The target is a DUF1871 domain-containing protein from Bacillales, or possibly one domain of it: MEEYILVKSIIDEWDPIGLLGLGCPDDEYLPEIRDIVALLPHAKSVDELALRIRQVFIKWFEEFLSIEKCYPVALKIWEAAKKT

The starting design is an 85-residue minibinder: QPPLPPNYAYIEWDGRLLEARAPTEELARGVSLIFAEIPFQPDIPSPGDDVSVYFVADGELRVRHFRVLRVFRRRHGYLLKLELQ

The predicted pose of the binder on its target:
């Protein structure tokens, strides 16, 4: 799926938990990426997408990433998804 | 005995040493919260347990002491969320 590859490239570059920087395998964020891909067609705005991405990382890591950290990633995903 | 590579550590728990991936630069700086990964295995730390993390910084074996806050099962092992004590 092209959306998976797109979201994966953005999330892996972001590496918000630092797991890829630790040397974990390159599929480490698979569950989070799958959740983001699944919610993407239902997000009505970049702001909502940012909040949803924040919730994904709370779900999987109990890590309360600030909205300021999530918004730039959401914007990248939003703009990239509109081009496909 | 060769020094541990970057981002490798031993977690001492219940008299055992568990090989782990852990952020050695953050450990050296004394960061209050870290994530460490251990391979799948039968006996692992639980939330509330105390662990000691041994790592190499500046060519010396060092230790920091943590409380296990959470344990997450991931695709490639257990992820421990650790709070510096």
């Amino acid at each position: 799926m092209e959306e998976y590859i797109l979201v994966k490239s953005i999330i892996d570059e972001w590496d918000p938990i630092g797991l890829l920087g630790l040397g974990c395998p390159d599929d480490e964020y698979l569950p989070e990426i799958r959740d983001i891909v699944a919610l993407l067609p239902h997000a009505k705005s970049v702001d909502e997408l940012a909040l949803r991405i924040r919730q994904v990382f709370i779900k999987w890591f109990e890590e309360f990433l600030s909205i300021e950290k999530c918004y730039p990633v959401a914007l990248k995903i939003w703009e990239a998804a509109k081009k496909t | 005995q060769p020094p541990l590579p970057p981002n490798y550590a031993y977690i001492e728990w219940d008299g055992r040493l568990l090989e782990a991936r852990a952020p050695t630069e953050e450990l050296a700086r004394g960061v209050s919260l870290i994530f460490a990964e251990i391979p799948f295995q039968p006996d692992i730390p639980s939330p509330g347990d105390d662990v000691s993390v041994y790592f190499v910084a500046d060519g010396e074996l060092r230790v920091r002491h943590f409380r296990v806050l959470r344990v997450f099962r991931r695709r490639h092992g257990y992820l421990l969320k650790l709070e510096l004590q």

The site spans helices and loops of the target. It combines acidic residues (D27, E28, E32, E62, E63) with nonpolar ones, including I17, L19, L22, P25 and F61, and the binder meets it with strands and loops. All structures and outcomes here are computed predictions, not laboratory measurements.

Each round mutates the parent, meaning the best design so far.

## Round 1: position 33

Q: Binder L33, on strand 3, has no lasting contact with the target. Could L33→E give the binder a tighter hold?

A: No, the predicted hold stays similar, and the parent stands. The new glutamate lies near target E63, a like charge, but any repulsion seems to cost little.

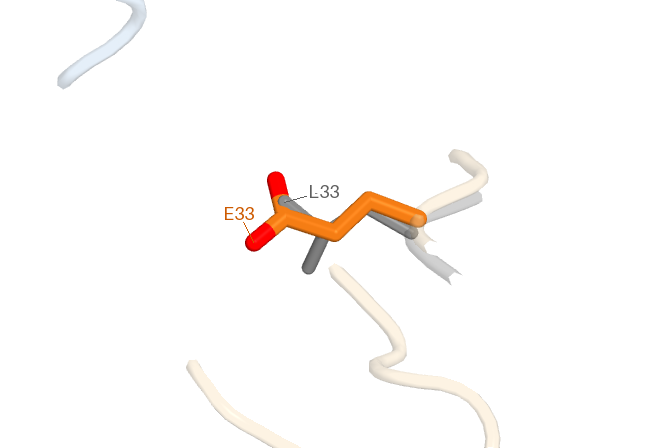
L33→E, with no target residue near enough to draw; close-ups show old side chains in gray, new ones in orange and target residues in blue. Each close-up shows one of several predicted models, with close polar atoms joined by dashes; some don't hold up in repeat predictions, and the text doesn't count them.

## Round 2: positions 21 and 22

Q: Binder R21, on strand 2, rests against target G23 and hydrogen-bonds to its backbone, while the loop residue A22 grazes target L22. Do R21→G and A22→K make this a weaker binder?

A: Yes, it is predicted to be weaker, and both are dropped. The variant has no reliable placement on the target. Glycine may loosen the strand, or lysine may crowd the loop.

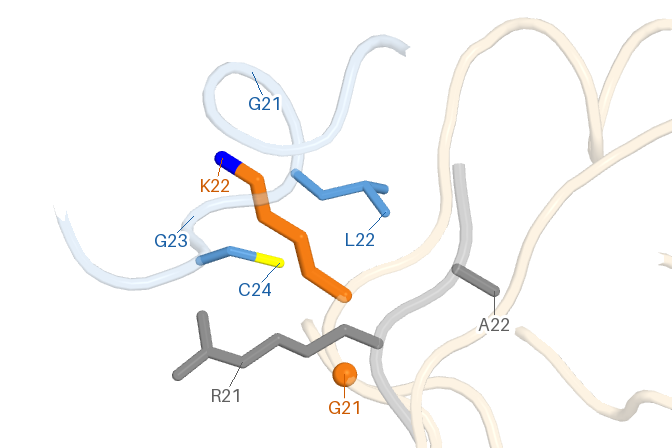
R21→G and A22→K, laid onto the parent's pose, beside target G21, L22, G23 and C24.

## Round 3: position 70

Q: Binder R70, on strand 5, lies against target E62 and forms a salt bridge with it. Does the R70→E variant bind more tightly than the parent?

A: No, far less tightly in the prediction, so R70 stays. No convincing complex emerges. Reversing the charge probably turns attraction to target E62 into repulsion.

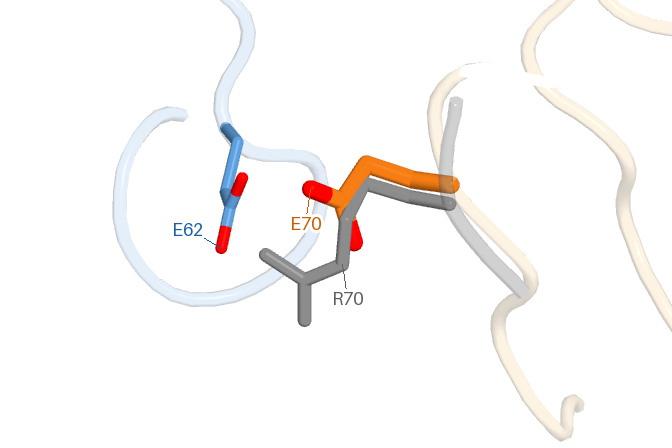
R70→E beside target E62.

## Round 4: positions 23, 35, 52 and 76

Q: In the binder's loops, P23 touches target L22, and H76 touches target P25 and hydrogen-bonds to D27. On its strands, F35 covers target I17 and F61, while S52 has no regular partner. With P23→A, F35→Y, S52→Y and H76→R, would you call the result a stronger or weaker binder?

A: Weaker, as modelled, and the set is discarded. How it would dock is uncertain. A tyrosine hydroxyl may sit poorly against nonpolar residues, but any of the mutations could contribute.

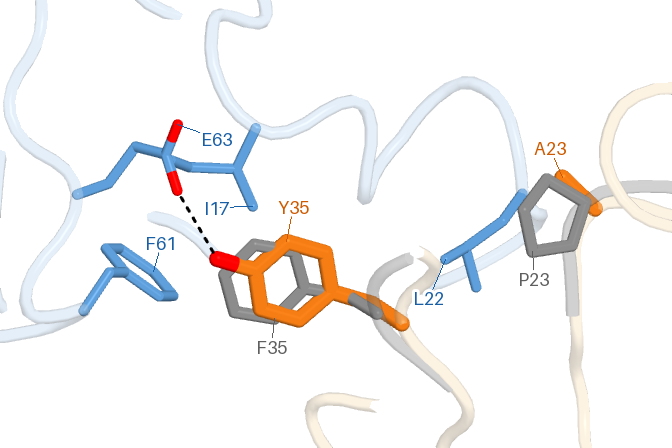
F35→Y and P23→A with target I17, L22, F61 and E63.

## Round 5: positions 7, 31, 35 and 76

Q: The binder's loop residue N7 hydrogen-bonds to the backbone of target G21 and touches L22. Binder V31 has no stable contact, F35 meets target I17 and F61, and H76 meets target P25 and D27. How do N7→E, V31→P, F35→K and H76→S alter the interaction?

A: The predicted interaction is diminished, and the parent is kept. The bound arrangement is unclear. Putting lysine's charge against a hydrophobic patch is one plausible cause among several.

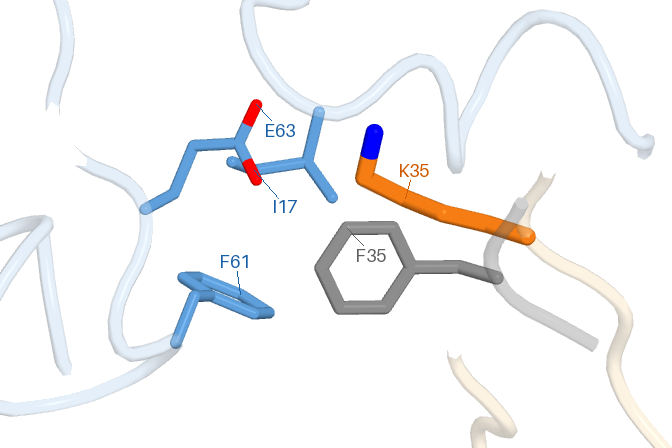
F35→K with target I17, F61 and E63.

## Round 6: position 75

Q: Binder R75, in a loop, forms a salt bridge with target D27 and leans on L30. Could R75→Y give the binder a tighter hold?

A: No, a looser hold is predicted, so R75 remains. Tyrosine lies against target D27, but the salt bridge and the L30 contact are gone. A neutral ring apparently cannot make up for them.

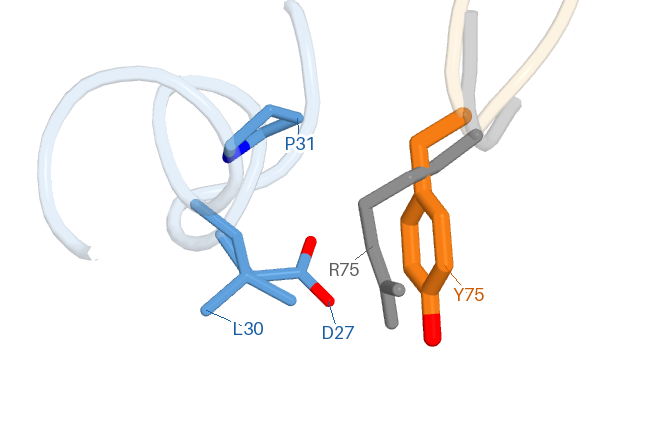
R75→Y with target D27, L30 and P31.

## Round 7: position 37

Q: Binder E37, on strand 3, sits near another acid, target E28. Does E37→M make this a weaker binder?

A: No, it is predicted to be a stronger one, and it becomes the parent. Methionine only brushes target L19, C24 and E28. The gain therefore probably owes more to removing charge repulsion than to new packing.

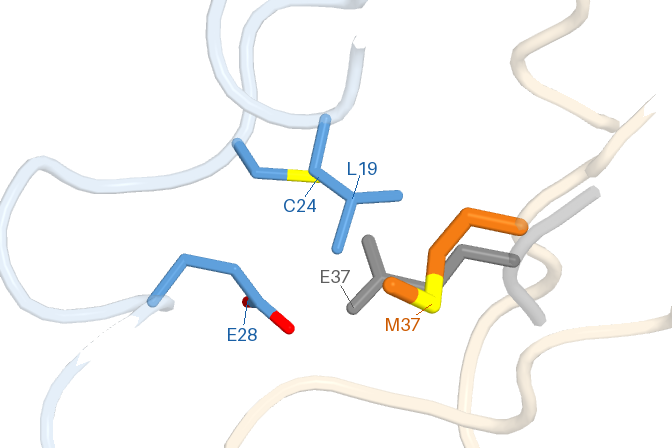
E37→M with target L19, C24 and E28.

## Round 8: position 35

Q: In this parent, binder F35 on strand 3 presses against target I17, F61 and E63. Does the F35→L variant bind more tightly than the parent?

A: No, it is expected to bind less tightly, and F35 is retained. Leucine makes only glancing contact with target I17 and L22. Being hydrophobic seems insufficient here, since the larger, flat ring reaches surface that leucine misses.

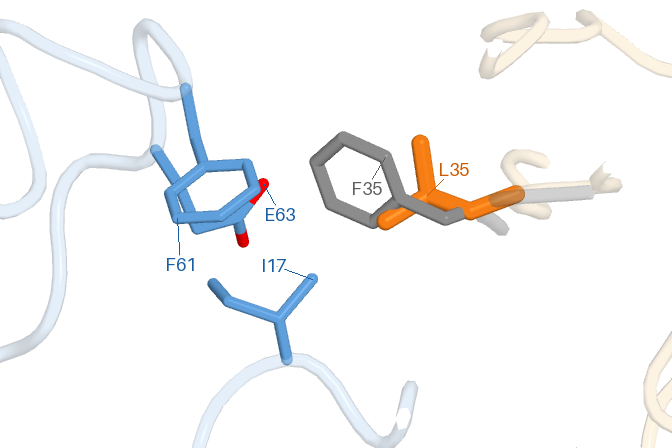
F35→L with target I17, F61 and E63.

## Round 9: positions 74 and 79

Q: Binder R74, on strand 5, forms salt bridges with target E28 and E32, hydrogen-bonds to the E28 backbone and touches F61. Binder L79, on strand 6, nestles against target L19 and F61. With R74→H and L79→G, would you call the result stronger or weaker?

A: Far weaker by prediction, and neither is kept. No dependable binding geometry is found. Histidine is shorter and mostly neutral, and glycine has no side chain, so both charge pairing and packing probably suffer.

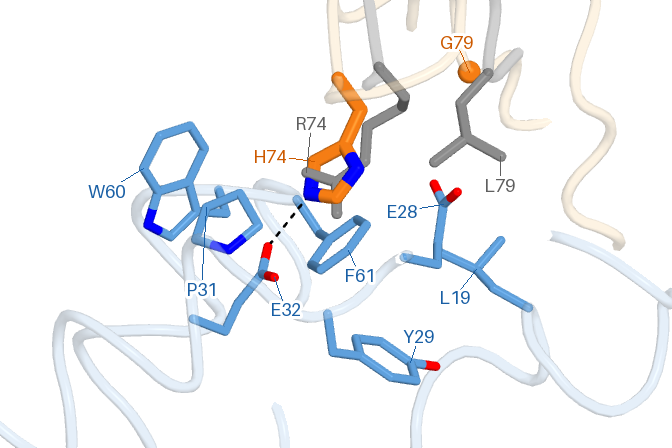
R74→H and L79→G with target residues including L19, E28, E32 and F61.

## Round 10: positions 7 and 74

Q: Binder N7 meets target G21 and L22, while binder R74 engages target E28, E32 and F61. How do N7→W and R74→K alter the interaction?

A: The computed interaction is greatly diminished, with no trustworthy pose, and the parent stands. Lysine keeps the charge but may not reproduce arginine's reach and hydrogen bonding. The bulky tryptophan could equally be responsible.

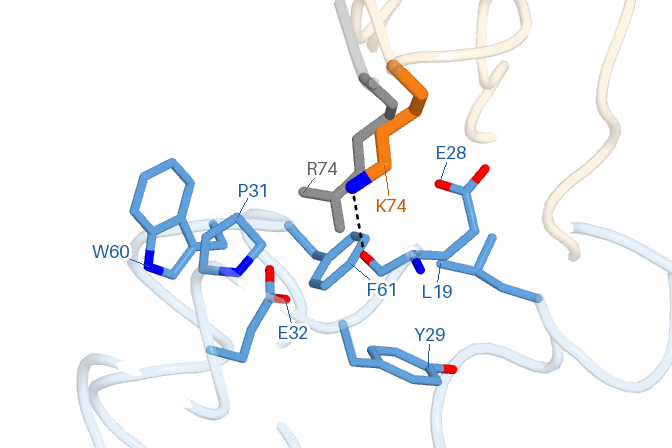
R74→K with target residues including E28, E32 and F61.

## Round 11: positions 23 and 79

Q: Binder P23 rests on target L22, and binder L79 on target L19 and F61. Could P23→D and L79→F give a tighter hold?

A: No, the predicted hold is far looser, and both are set aside. The new contacts cannot be read reliably. Aspartate brings charge to a nonpolar contact, and phenylalanine may overfill the space that leucine occupies.

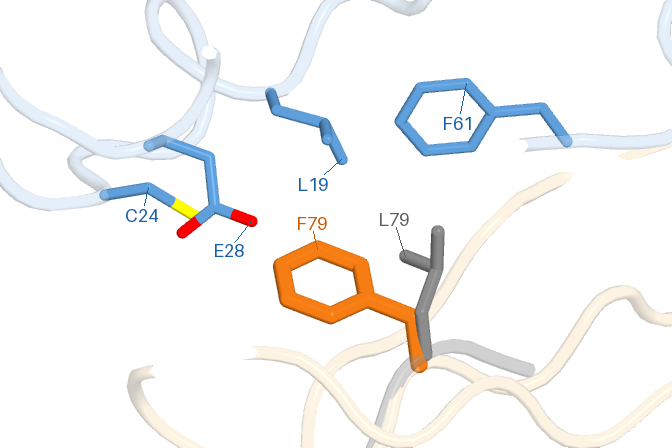
L79→F with target L19, C24, E28 and F61.

## Round 12: position 21

Q: In the current parent, binder R21 hydrogen-bonds to the backbone of target L22. Does R21→Q make this a weaker binder?

A: No, predicted binding is about unchanged, and the parent keeps R21. Glutamine bonds to the same backbone, which suggests that this contact does not need a positive charge.

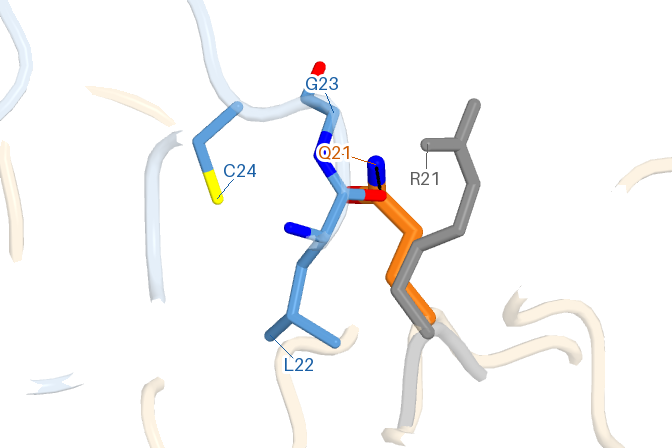
R21→Q with target L22, G23 and C24.

## Round 13: positions 70, 72, 75 and 79

Q: Binder R70 and R75 pair with target E62 and D27, respectively. Binder F72, on strand 5, lies against target F61 and E62, and binder L79 against target L19 and F61. Does a variant with R70→S, F72→M, R75→A and L79→F bind more tightly than the parent?

A: No, far less tightly as modelled, and it is dropped. It finds no clear placement. Removing salt bridges while reshaping the packing around target F61 is the likely cause, though each mutation's share is unknown.

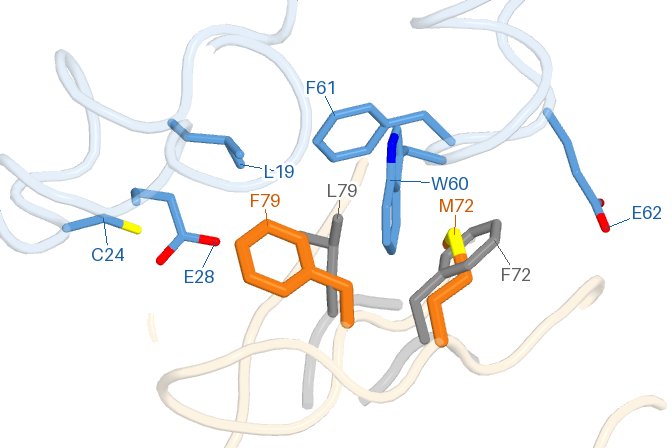
L79→F and F72→M with target residues including L19, F61 and E62.

## Round 14: positions 37, 74, 75 and 76

Q: Binder M37 skims target L19, C24 and E28. Binder R74 pairs with target E28 and E32, while binder R75 and H76 both engage target D27. With M37→H, R74→W, R75→Y and H76→N, would you expect a stronger or weaker binder?

A: Far weaker, the prediction says, so the parent is unchanged. Without a credible complex the reason is tentative, but replacing these arginines plausibly leaves the target's acidic stretch without charge partners.

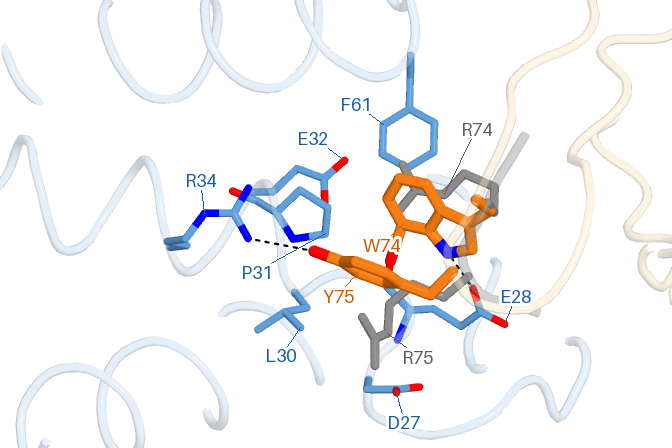
R74→W and R75→Y with target residues including D27, E28, E32 and F61.

## Round 15: positions 33 and 76

Q: Binder L33 has no regular partner, and binder H76 touches target P25 and hydrogen-bonds to D27. How do L33→E and H76→Y alter the interaction?

A: The predicted interaction is enhanced, and both pass into the new parent. Tyrosine keeps histidine's contacts and also packs against target D27. Binder E33 again lies near target E63, and binder R75 loses contact with target L30. Since L33→E alone changes little in round 1, tyrosine is the likelier source of the gain, perhaps through a closer fit.

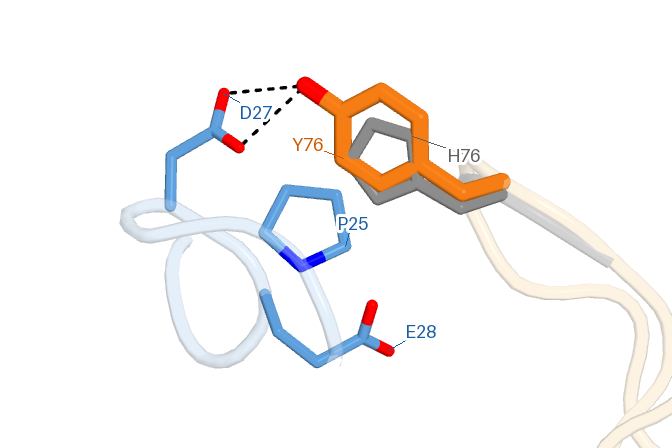
H76→Y with target P25, D27 and E28.

## Round 16: positions 33, 37, 56 and 76

Q: Binder E33 sits near target E63, and binder M37 skims target L19, C24 and E28. Binder Y76 engages target P25 and D27, while V56, on strand 4, has no stable contact. Could E33→R, M37→R, V56→N and Y76→H tighten the hold?

A: No, the computed hold is looser, and none is kept. Binder R37 touches target C24, R33 and N56 have no lasting partners, and H76 makes the same kinds of contact as tyrosine. Binder R75 regains target L30, while binder F35 loses target E63. These mixed shifts single out no cause.

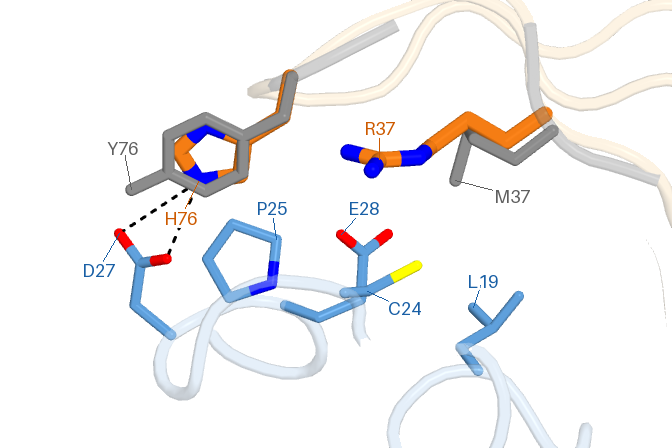
Y76→H and M37→R with target L19, C24, P25, D27 and E28.

## Round 17: positions 24, 56, 78 and 83

Q: Binder T24 (helix 1), V56 (strand 4), Y78 and E83 (both strand 6) all lack persistent target contacts. Do T24→S, V56→T, Y78→W and E83→R make this a weaker binder?

A: No, a stronger one is predicted, and all are carried forward. The new residues also lack such contacts, so the interface does not explain the gain. A more positive overall charge or subtle changes in the fold might contribute.

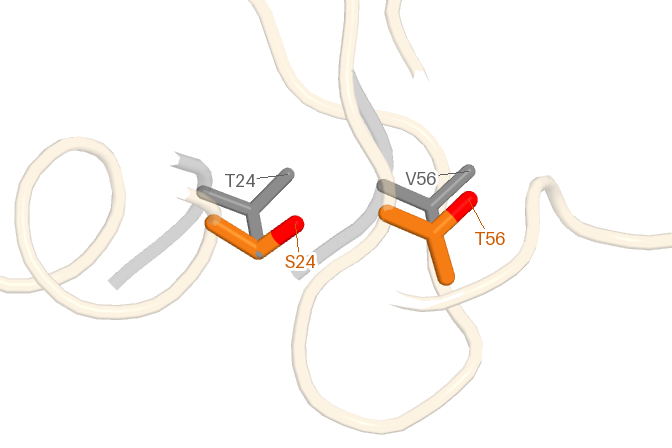
T24→S and V56→T, with no target residue near enough to draw.

## What the target wants

The best design comes from round 17 and is predicted to bind far better than the start, with a confidently modelled interface. It carries T24→S, L33→E, E37→M, V56→T, H76→Y, Y78→W and E83→R.

Its sequence is: QPPLPPNYAYIEWDGRLLEARAPSEELARGVSEIFAMIPFQPDIPSPGDDVSVYFTADGELRVRHFRVLRVFRRRYGWLLKLRLQ

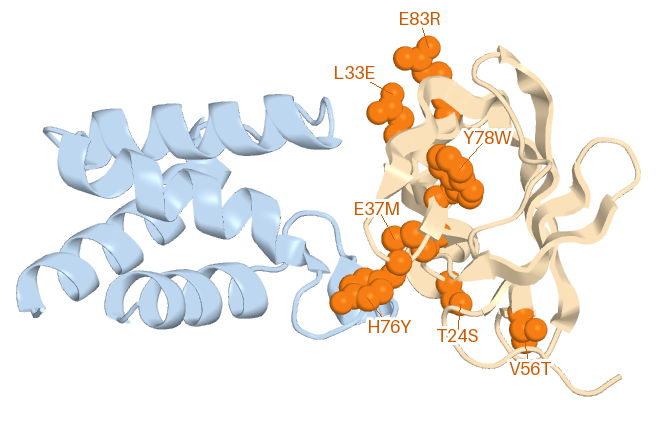
The final complex, with the target in pale blue, the binder in pale orange and side chains that differ from the start as orange spheres.

The predictions favor a hydrophobic center with positive charges around it. Binder F35, F72 and L79 gather around target F61, and phenylalanine does better than leucine at 35. Binder R70, R74, R75 and K81 pair with target E62, E28/E32, D27 and E63, respectively. Single mutations support arginine at 70 and 75. The case for F72, R74 and L79 rests on contacts and combined mutations, and that for K81 on contacts alone.

Elsewhere on the binder, the predictions favor methionine over glutamate at 37, and probably tyrosine at 76, where it both packs and hydrogen-bonds. Binder N7, R21 and P23 hold the target around G21 and L22, and glutamine serves about as well as arginine at binder position 21.

They argue against acids at binder positions 37 and 70, against giving up the interface arginines and, less certainly, against resizing L79. An acid is tolerated at 33, so judge each charge by the target residues it faces and the contact it replaces.